# Shaping a minibinder against a Francisella helicase

Target sequence: TGTGNTFTYIKTIFEINTQFGKTKFIIVLPRTDIKQGVIQNIKLTDEYFYNEYGKHLKIIGYTGKDSLSEVQKIFIRNESDLTVLVSTNSA

Starting minibinder, 84 residues: MIKDIIKIVYKALGSPKEAIEFVEGFEEALDSDEEFVQVAPPEGAEANPNAPVVIPNKALFSPEDIANMKKELRESREELEALQ

This is the structural model for those sequences.
């Protein structure tokens, strides 16, 4: 399904952060409606992952209408924050 | 767009060489039979705290989507090579 694997991807993000210290992630999706569903799923599961890993996942949605330079600043600004950019492969 | 993603990656890595290596890893991930993959920073960027991991969500993409993504990656590679 369009959002059926979201829990697995988010769990993987937290596992990679825990094992390897990576803090910046980009999820690439085929359509905007799928992106919105993924963002909502991350929000709905935030408490579960906080209880499991002790961290919140900061979400940045990229729409193609946003300034690329502004997104770059936000994504890189705070090196220690666990951050995911959710983007589509199309504009 | 894949080009925008590669620009974000290039900015975080700060090196055309490392960005090219990242693109090569992305192409390999798309060619893999594995449904669940991630594209890790190249070995030269392992210590870079801003170097991103990309998750292409391959299960959601049609073969046409994959082909278009590969095309954009190839174009991005050519642009990065021109910066060398």

The target is a DEAD/DEAH box helicase family protein from Francisella tularensis, possibly just one domain of it. The site centres on an exposed strand, target residues Lys24 to Leu29, which pairs with the binder's second strand through backbone hydrogen bonds. On one side lies a target helix carrying Tyr9, Ile13 and Ile16. On the other, the binder's first helix meets the target's Tyr62 and a helix carrying Leu68, Gln72, Phe75 and Ile76.

All structures and binding outcomes here are computed predictions, not measurements. Each step makes one change to the template, the best design so far, and is compared with it.

## An outer loop and the paired strand

What does Pro41Arg do in a binder loop at the rim of the site? The design ranks worse. Proline only grazes the target's Lys22, and arginine finds no lasting partner. Nearby contacts shuffle, with the hydrogen bond to Lys22 passing from binder Glu46 to Asn48. Losing proline's stiffness may unsettle the loop.

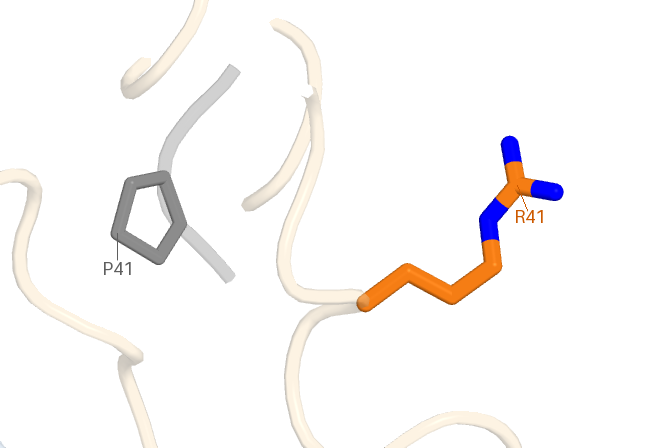
Pro41Arg, with the old binder overlaid on the new pose and no target residue near enough to draw; close-ups show old side chains in gray, new ones in orange and target residues in blue. Dashes in these pictures mark polar contacts in a single prediction; the text follows the consensus of the predictions, so the two can differ.

How does Ile55Leu fare in the binder's second strand? Predicted affinity is essentially unchanged, so the template stays. Leucine keeps the backbone bonds to target Ile26 and Val28 and the contact with Ile13, while trading Tyr9 for Ile27. A hydrophobic side chain of equal size seems to serve about as well.

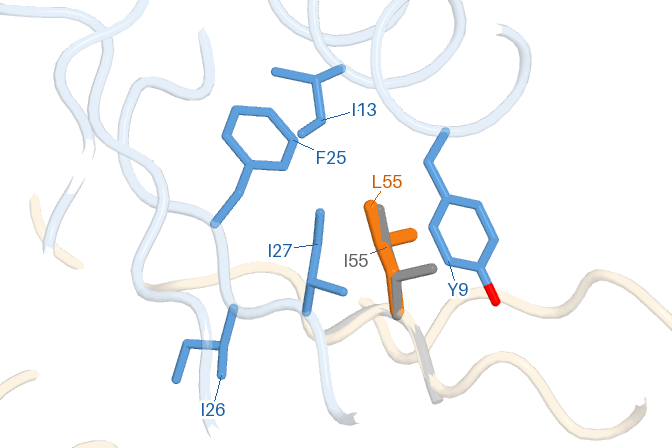
Ile55Leu with target Tyr9, Ile13 and Ile27.

## The first helix

What follows from Asp4Tyr, near the start of the binder's first helix? Predicted affinity decreases sharply. Aspartate rests against target Tyr62 and hydrogen-bonds to it, whereas the new ring lies on Leu68 instead. Binder Ile2 and Ile8 also lose touch with target Asn89 and Gln72, respectively. Greasy contact apparently cannot replace that polar link.

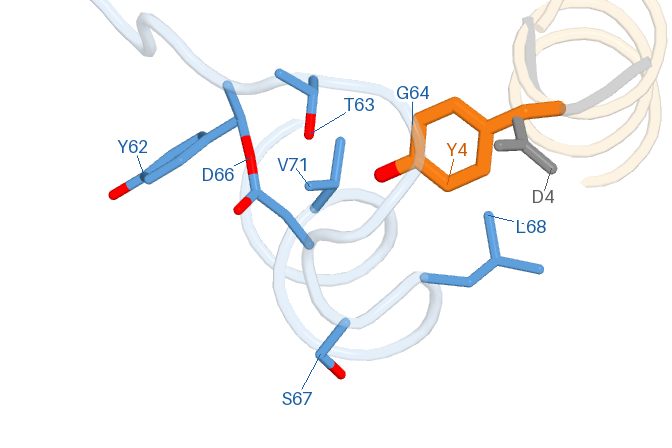
Asp4Tyr with target Tyr62, Leu68 and Val71.

And Lys7Phe, a turn further along? This design ranks worse. Lysine lies along target Leu68, and a hydrogen bond involving the backbone links it to Gln72. Phenylalanine holds neither, and binder Met1 and Lys11 lose contacts too. A slim, flexible chain probably follows this partly polar surface better than a rigid ring.

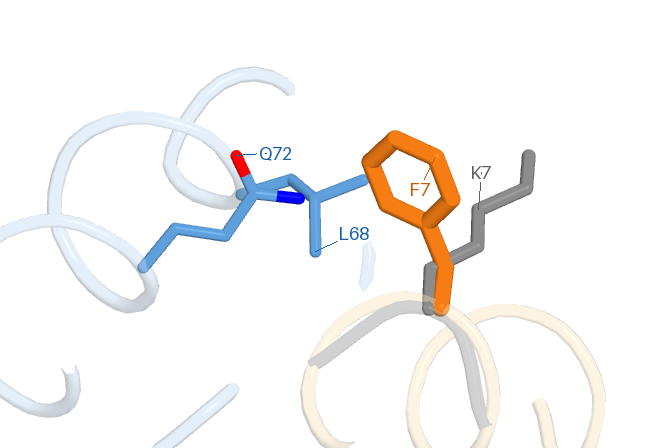
Lys7Phe with target Leu68 and Gln72.

What about Asp4Glu, which keeps the charge and adds a carbon? Predicted affinity is lower. Glutamate loses target Tyr62 and merely brushes Leu68. Since both replacements give up Tyr62, the position seems to depend on aspartate's short reach, and charge alone is insufficient.

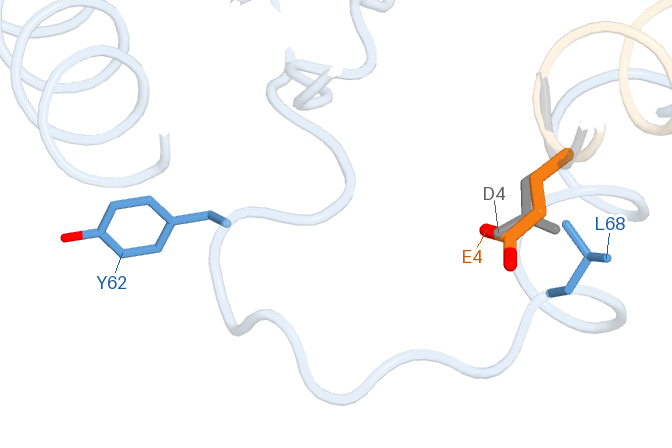
Asp4Glu with target Tyr62 and Leu68.

Further down the binder helix, how does Ala12Val do? It ranks far worse. Both residues touch target Ile76, so the contacts do not explain the drop. Valine branches close to the backbone, which generally suits helices poorly and may matter here.

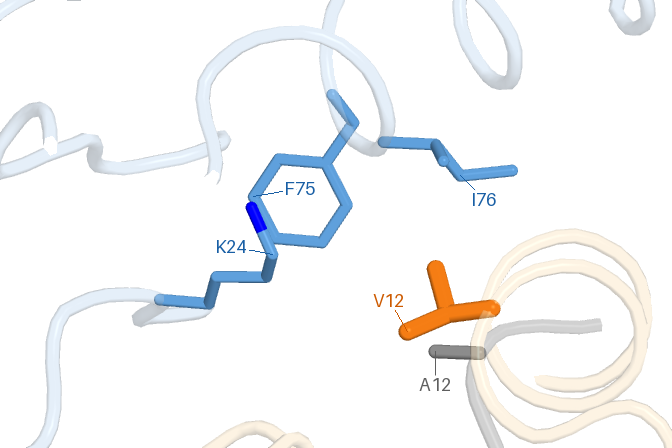
Ala12Val with target Lys24, Phe75 and Ile76.

## The paired strand and the loop beyond

What is the effect of Phe61Val, in the loop after the binder's second strand? Predicted affinity decreases. The ring spans target Val28, Leu29, Pro30 and Asn89, while valine reaches only Pro30. This patch likely needs a broad side chain to cover it.

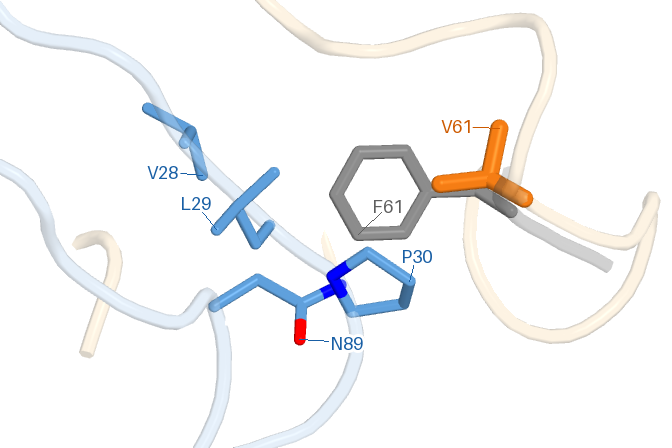
Phe61Val with target Val28, Leu29, Pro30 and Asn89.

Back in the binder strand, what does Ile55Val bring? The design ranks worse. Valine keeps target Tyr9 and the backbone bond to Ile26, but loses Ile13 and the bond to Val28. Isoleucine and leucine both reach Ile13, suggesting that length matters more here than the branching pattern.

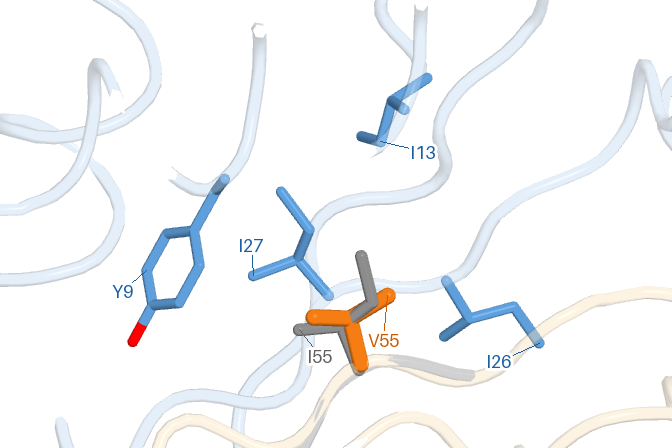
Ile55Val with target Tyr9, Ile13 and Ile26.

How does the binder loop respond to Leu60Phe? Predicted affinity is lower than the template's. Leucine sits on target Gly2 and Pro30; phenylalanine keeps Pro30 and leaves Gly2 for Leu29 and Ile34. The added contacts leave the result unexplained, but show that touching more residues need not mean a better fit.

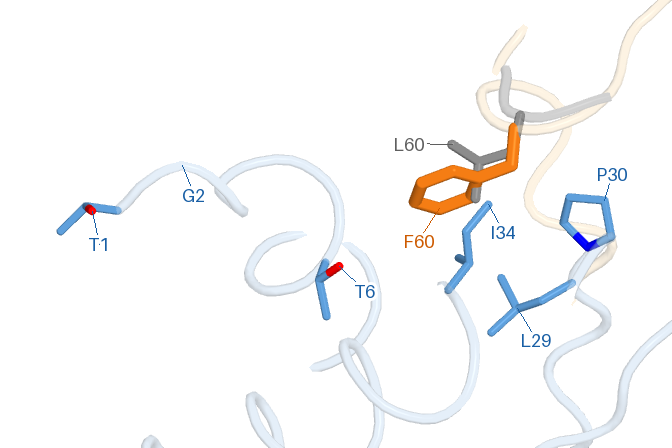
Leu60Phe with target Gly2, Leu29, Pro30 and Ile34.

## The N-terminus and first helix

Where does Ile5Leu, in the binder's first helix, leave the design? It ranks far worse. Isoleucine covers target Ile26 and Val28, but leucine retains only Ile26, and binder Met1 slips off target Ala91. The two side chains are isomers, so shape is the likely cause.

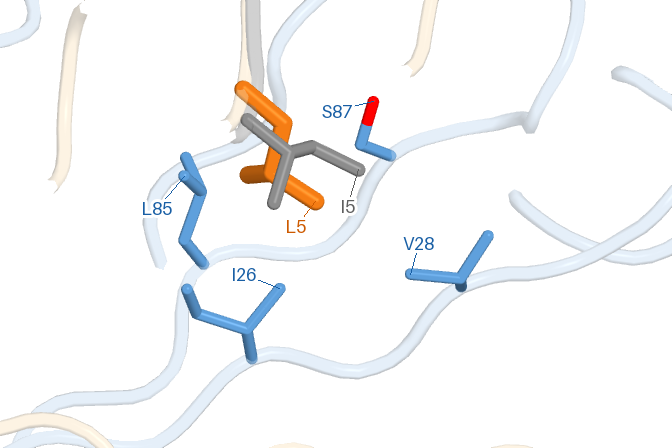
Ile5Leu with target Ile26, Val28, Leu85 and Ser87.

What happens with Ala12Trp, further along that helix? Predicted affinity decreases. Tryptophan adds target Lys24 and Glu79 to the Ile76 contact, and binder loops gain contacts with Ile16 and Lys22. However, binder Met1 and Ile2 let go of target Thr88, Asn89 and Ala91, perhaps because the ring shifts the helix. Size cannot be the whole story, since the smaller valine fares worse still.

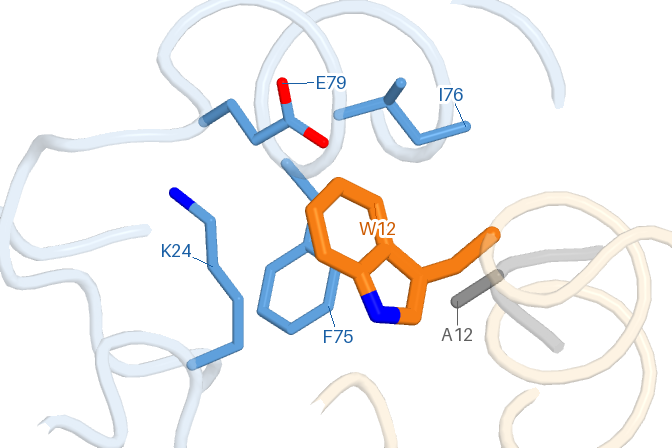
Ala12Trp with target Lys24, Ile76 and Glu79.

At the binder's very tip, what comes of Met1Tyr? Predicted affinity is much lower. Methionine touches target Ala91 and makes a backbone hydrogen bond with Thr88. Tyrosine instead nestles against Val28 and Ser87 to Asn89, bonding to the backbones of Leu29 and Ser87. The Thr88 bond disappears, and binder Ile2 and Met69 both leave target Asn89, so the ring may win its place at its neighbours' expense.

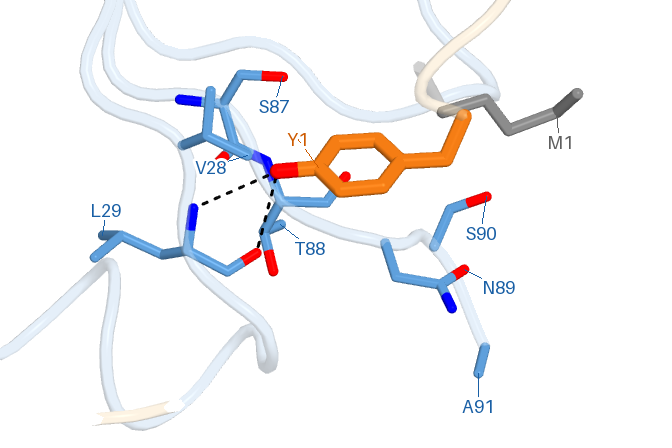
Met1Tyr with target Val28, Leu29, Ser87, Thr88 and Asn89.

## Around the target's central strand

How does Val53Ile play out in the binder's second strand? It ranks better and becomes the template. Isoleucine preserves valine's contacts with target Lys22 and Phe25 and its backbone bonds to Lys24 and Ile26, and it also reaches Ile16. The extra carbon plausibly fills hydrophobic space while retaining the branching that strands favor.

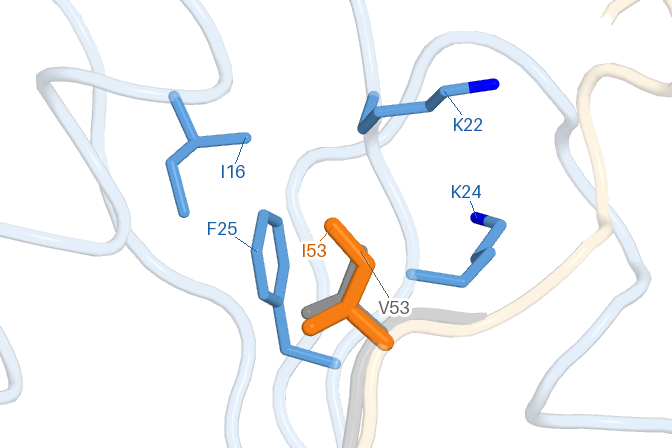
Val53Ile with target Ile16, Lys22, Lys24 and Phe25.

On this template, what does Ile5Thr do in the binder helix? Predicted affinity decreases. Isoleucine now touches target Ile26, Val28 and Ser87, while the smaller, polar threonine keeps only Ile26. Binder Ile8 picks up target Leu85, but binder Met1 and Ile2 lose contacts. As with leucine, leaving Val28 uncovered seems costly.

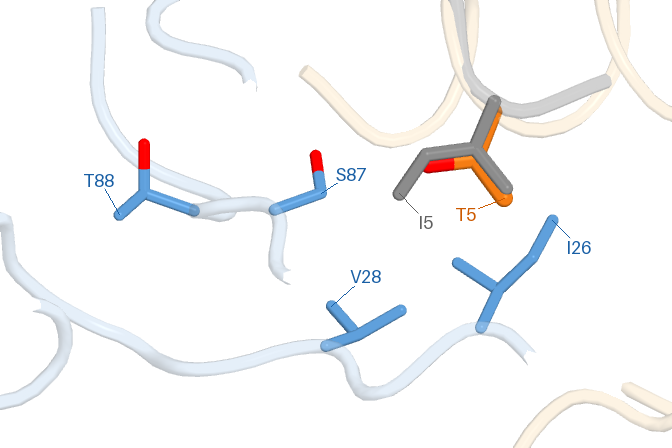
Ile5Thr with target Ile26, Val28 and Ser87.

What of Pro56Met, in the binder's second strand? Predicted affinity increases, and the change joins Val53Ile in the template. Proline scarcely meets target Val28, whereas methionine settles against it. Binder Phe36 gains target Thr8, though binder Asn57 loses Leu29 and its hydrogen bond to Tyr9. Better coverage of Val28 probably outweighs those losses, and removing proline may also ease the strand.

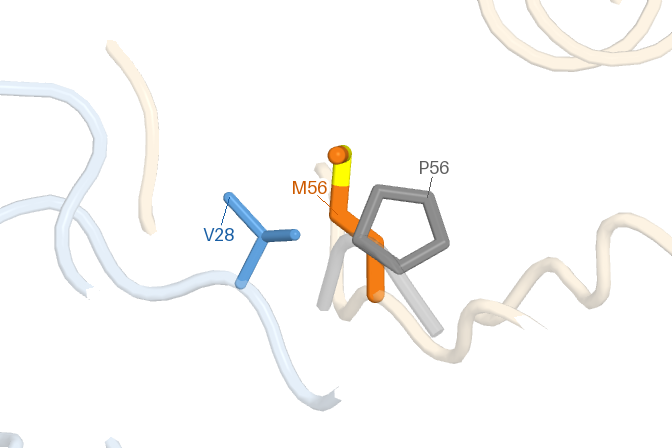
Pro56Met with target Val28.

With both neighbouring changes in place, how does Ile55Leu compare? It ranks about the same, and the template keeps isoleucine. Leucine holds target Tyr9, Ile13 and the strand's backbone bonds, and adds Thr12. Binder Asn57 trades packing on target Tyr9 for a backbone hydrogen bond with it, while binder Phe36 loses target Thr8. The gains and losses appear to cancel.

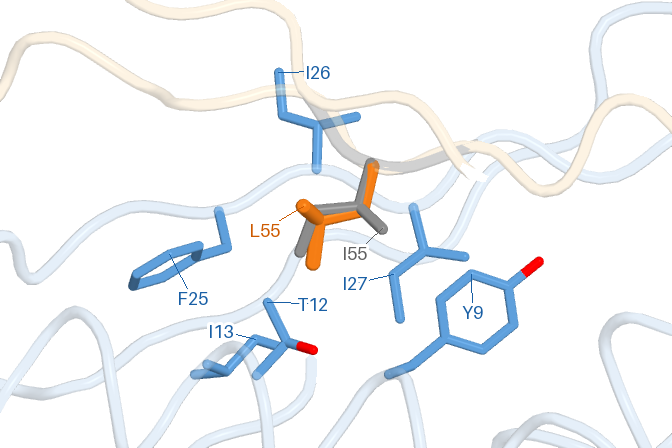
Ile55Leu on the updated template, with target Tyr9, Thr12 and Ile13.

## The resulting interface

The best design carries Val53Ile and Pro56Met. It ranks far better than the start, and its interface is predicted with confidence.

Final sequence: MIKDIIKIVYKALGSPKEAIEFVEGFEEALDSDEEFVQVAPPEGAEANPNAPIVIMNKALFSPEDIANMKKELRESREELEALQ

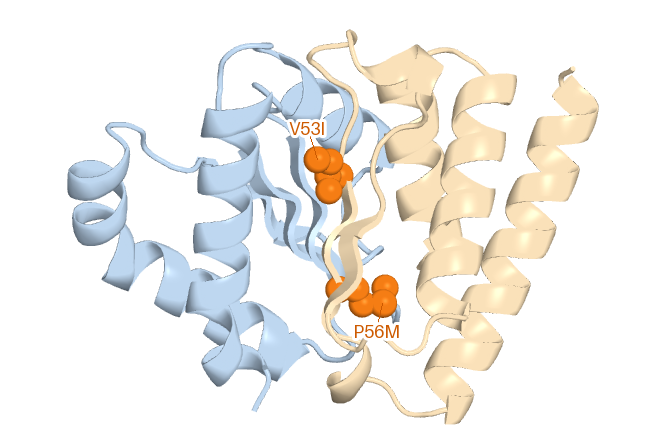
The final complex, with the target in pale blue, the binder in pale orange and the changed side chains, Ile53 and Met56, as orange spheres.

## What this target wants

The predictions favor a binder strand paired with target Lys24 to Val28 and lined with hydrophobic side chains. That means isoleucine at binder position 53 to reach target Ile16, isoleucine or leucine at 55 to reach Ile13, and methionine at 56 to cover Val28. Binder Ile5 and the broad ring of Phe61 cover that same valine, and every replacement that lost this contact lowers predicted affinity.

Around this core, the predictions favor a short aspartate at binder position 4 for target Tyr62, a flexible lysine at 7 for Leu68 and Gln72, and alanine at 12, along with the original Met1, Pro41 and Leu60. They argue against shortening binder positions 55 or 61, reshaping position 5, and introducing aromatic rings at 1, 4, 7, 12 or 60, where any new contacts come at the price of existing ones.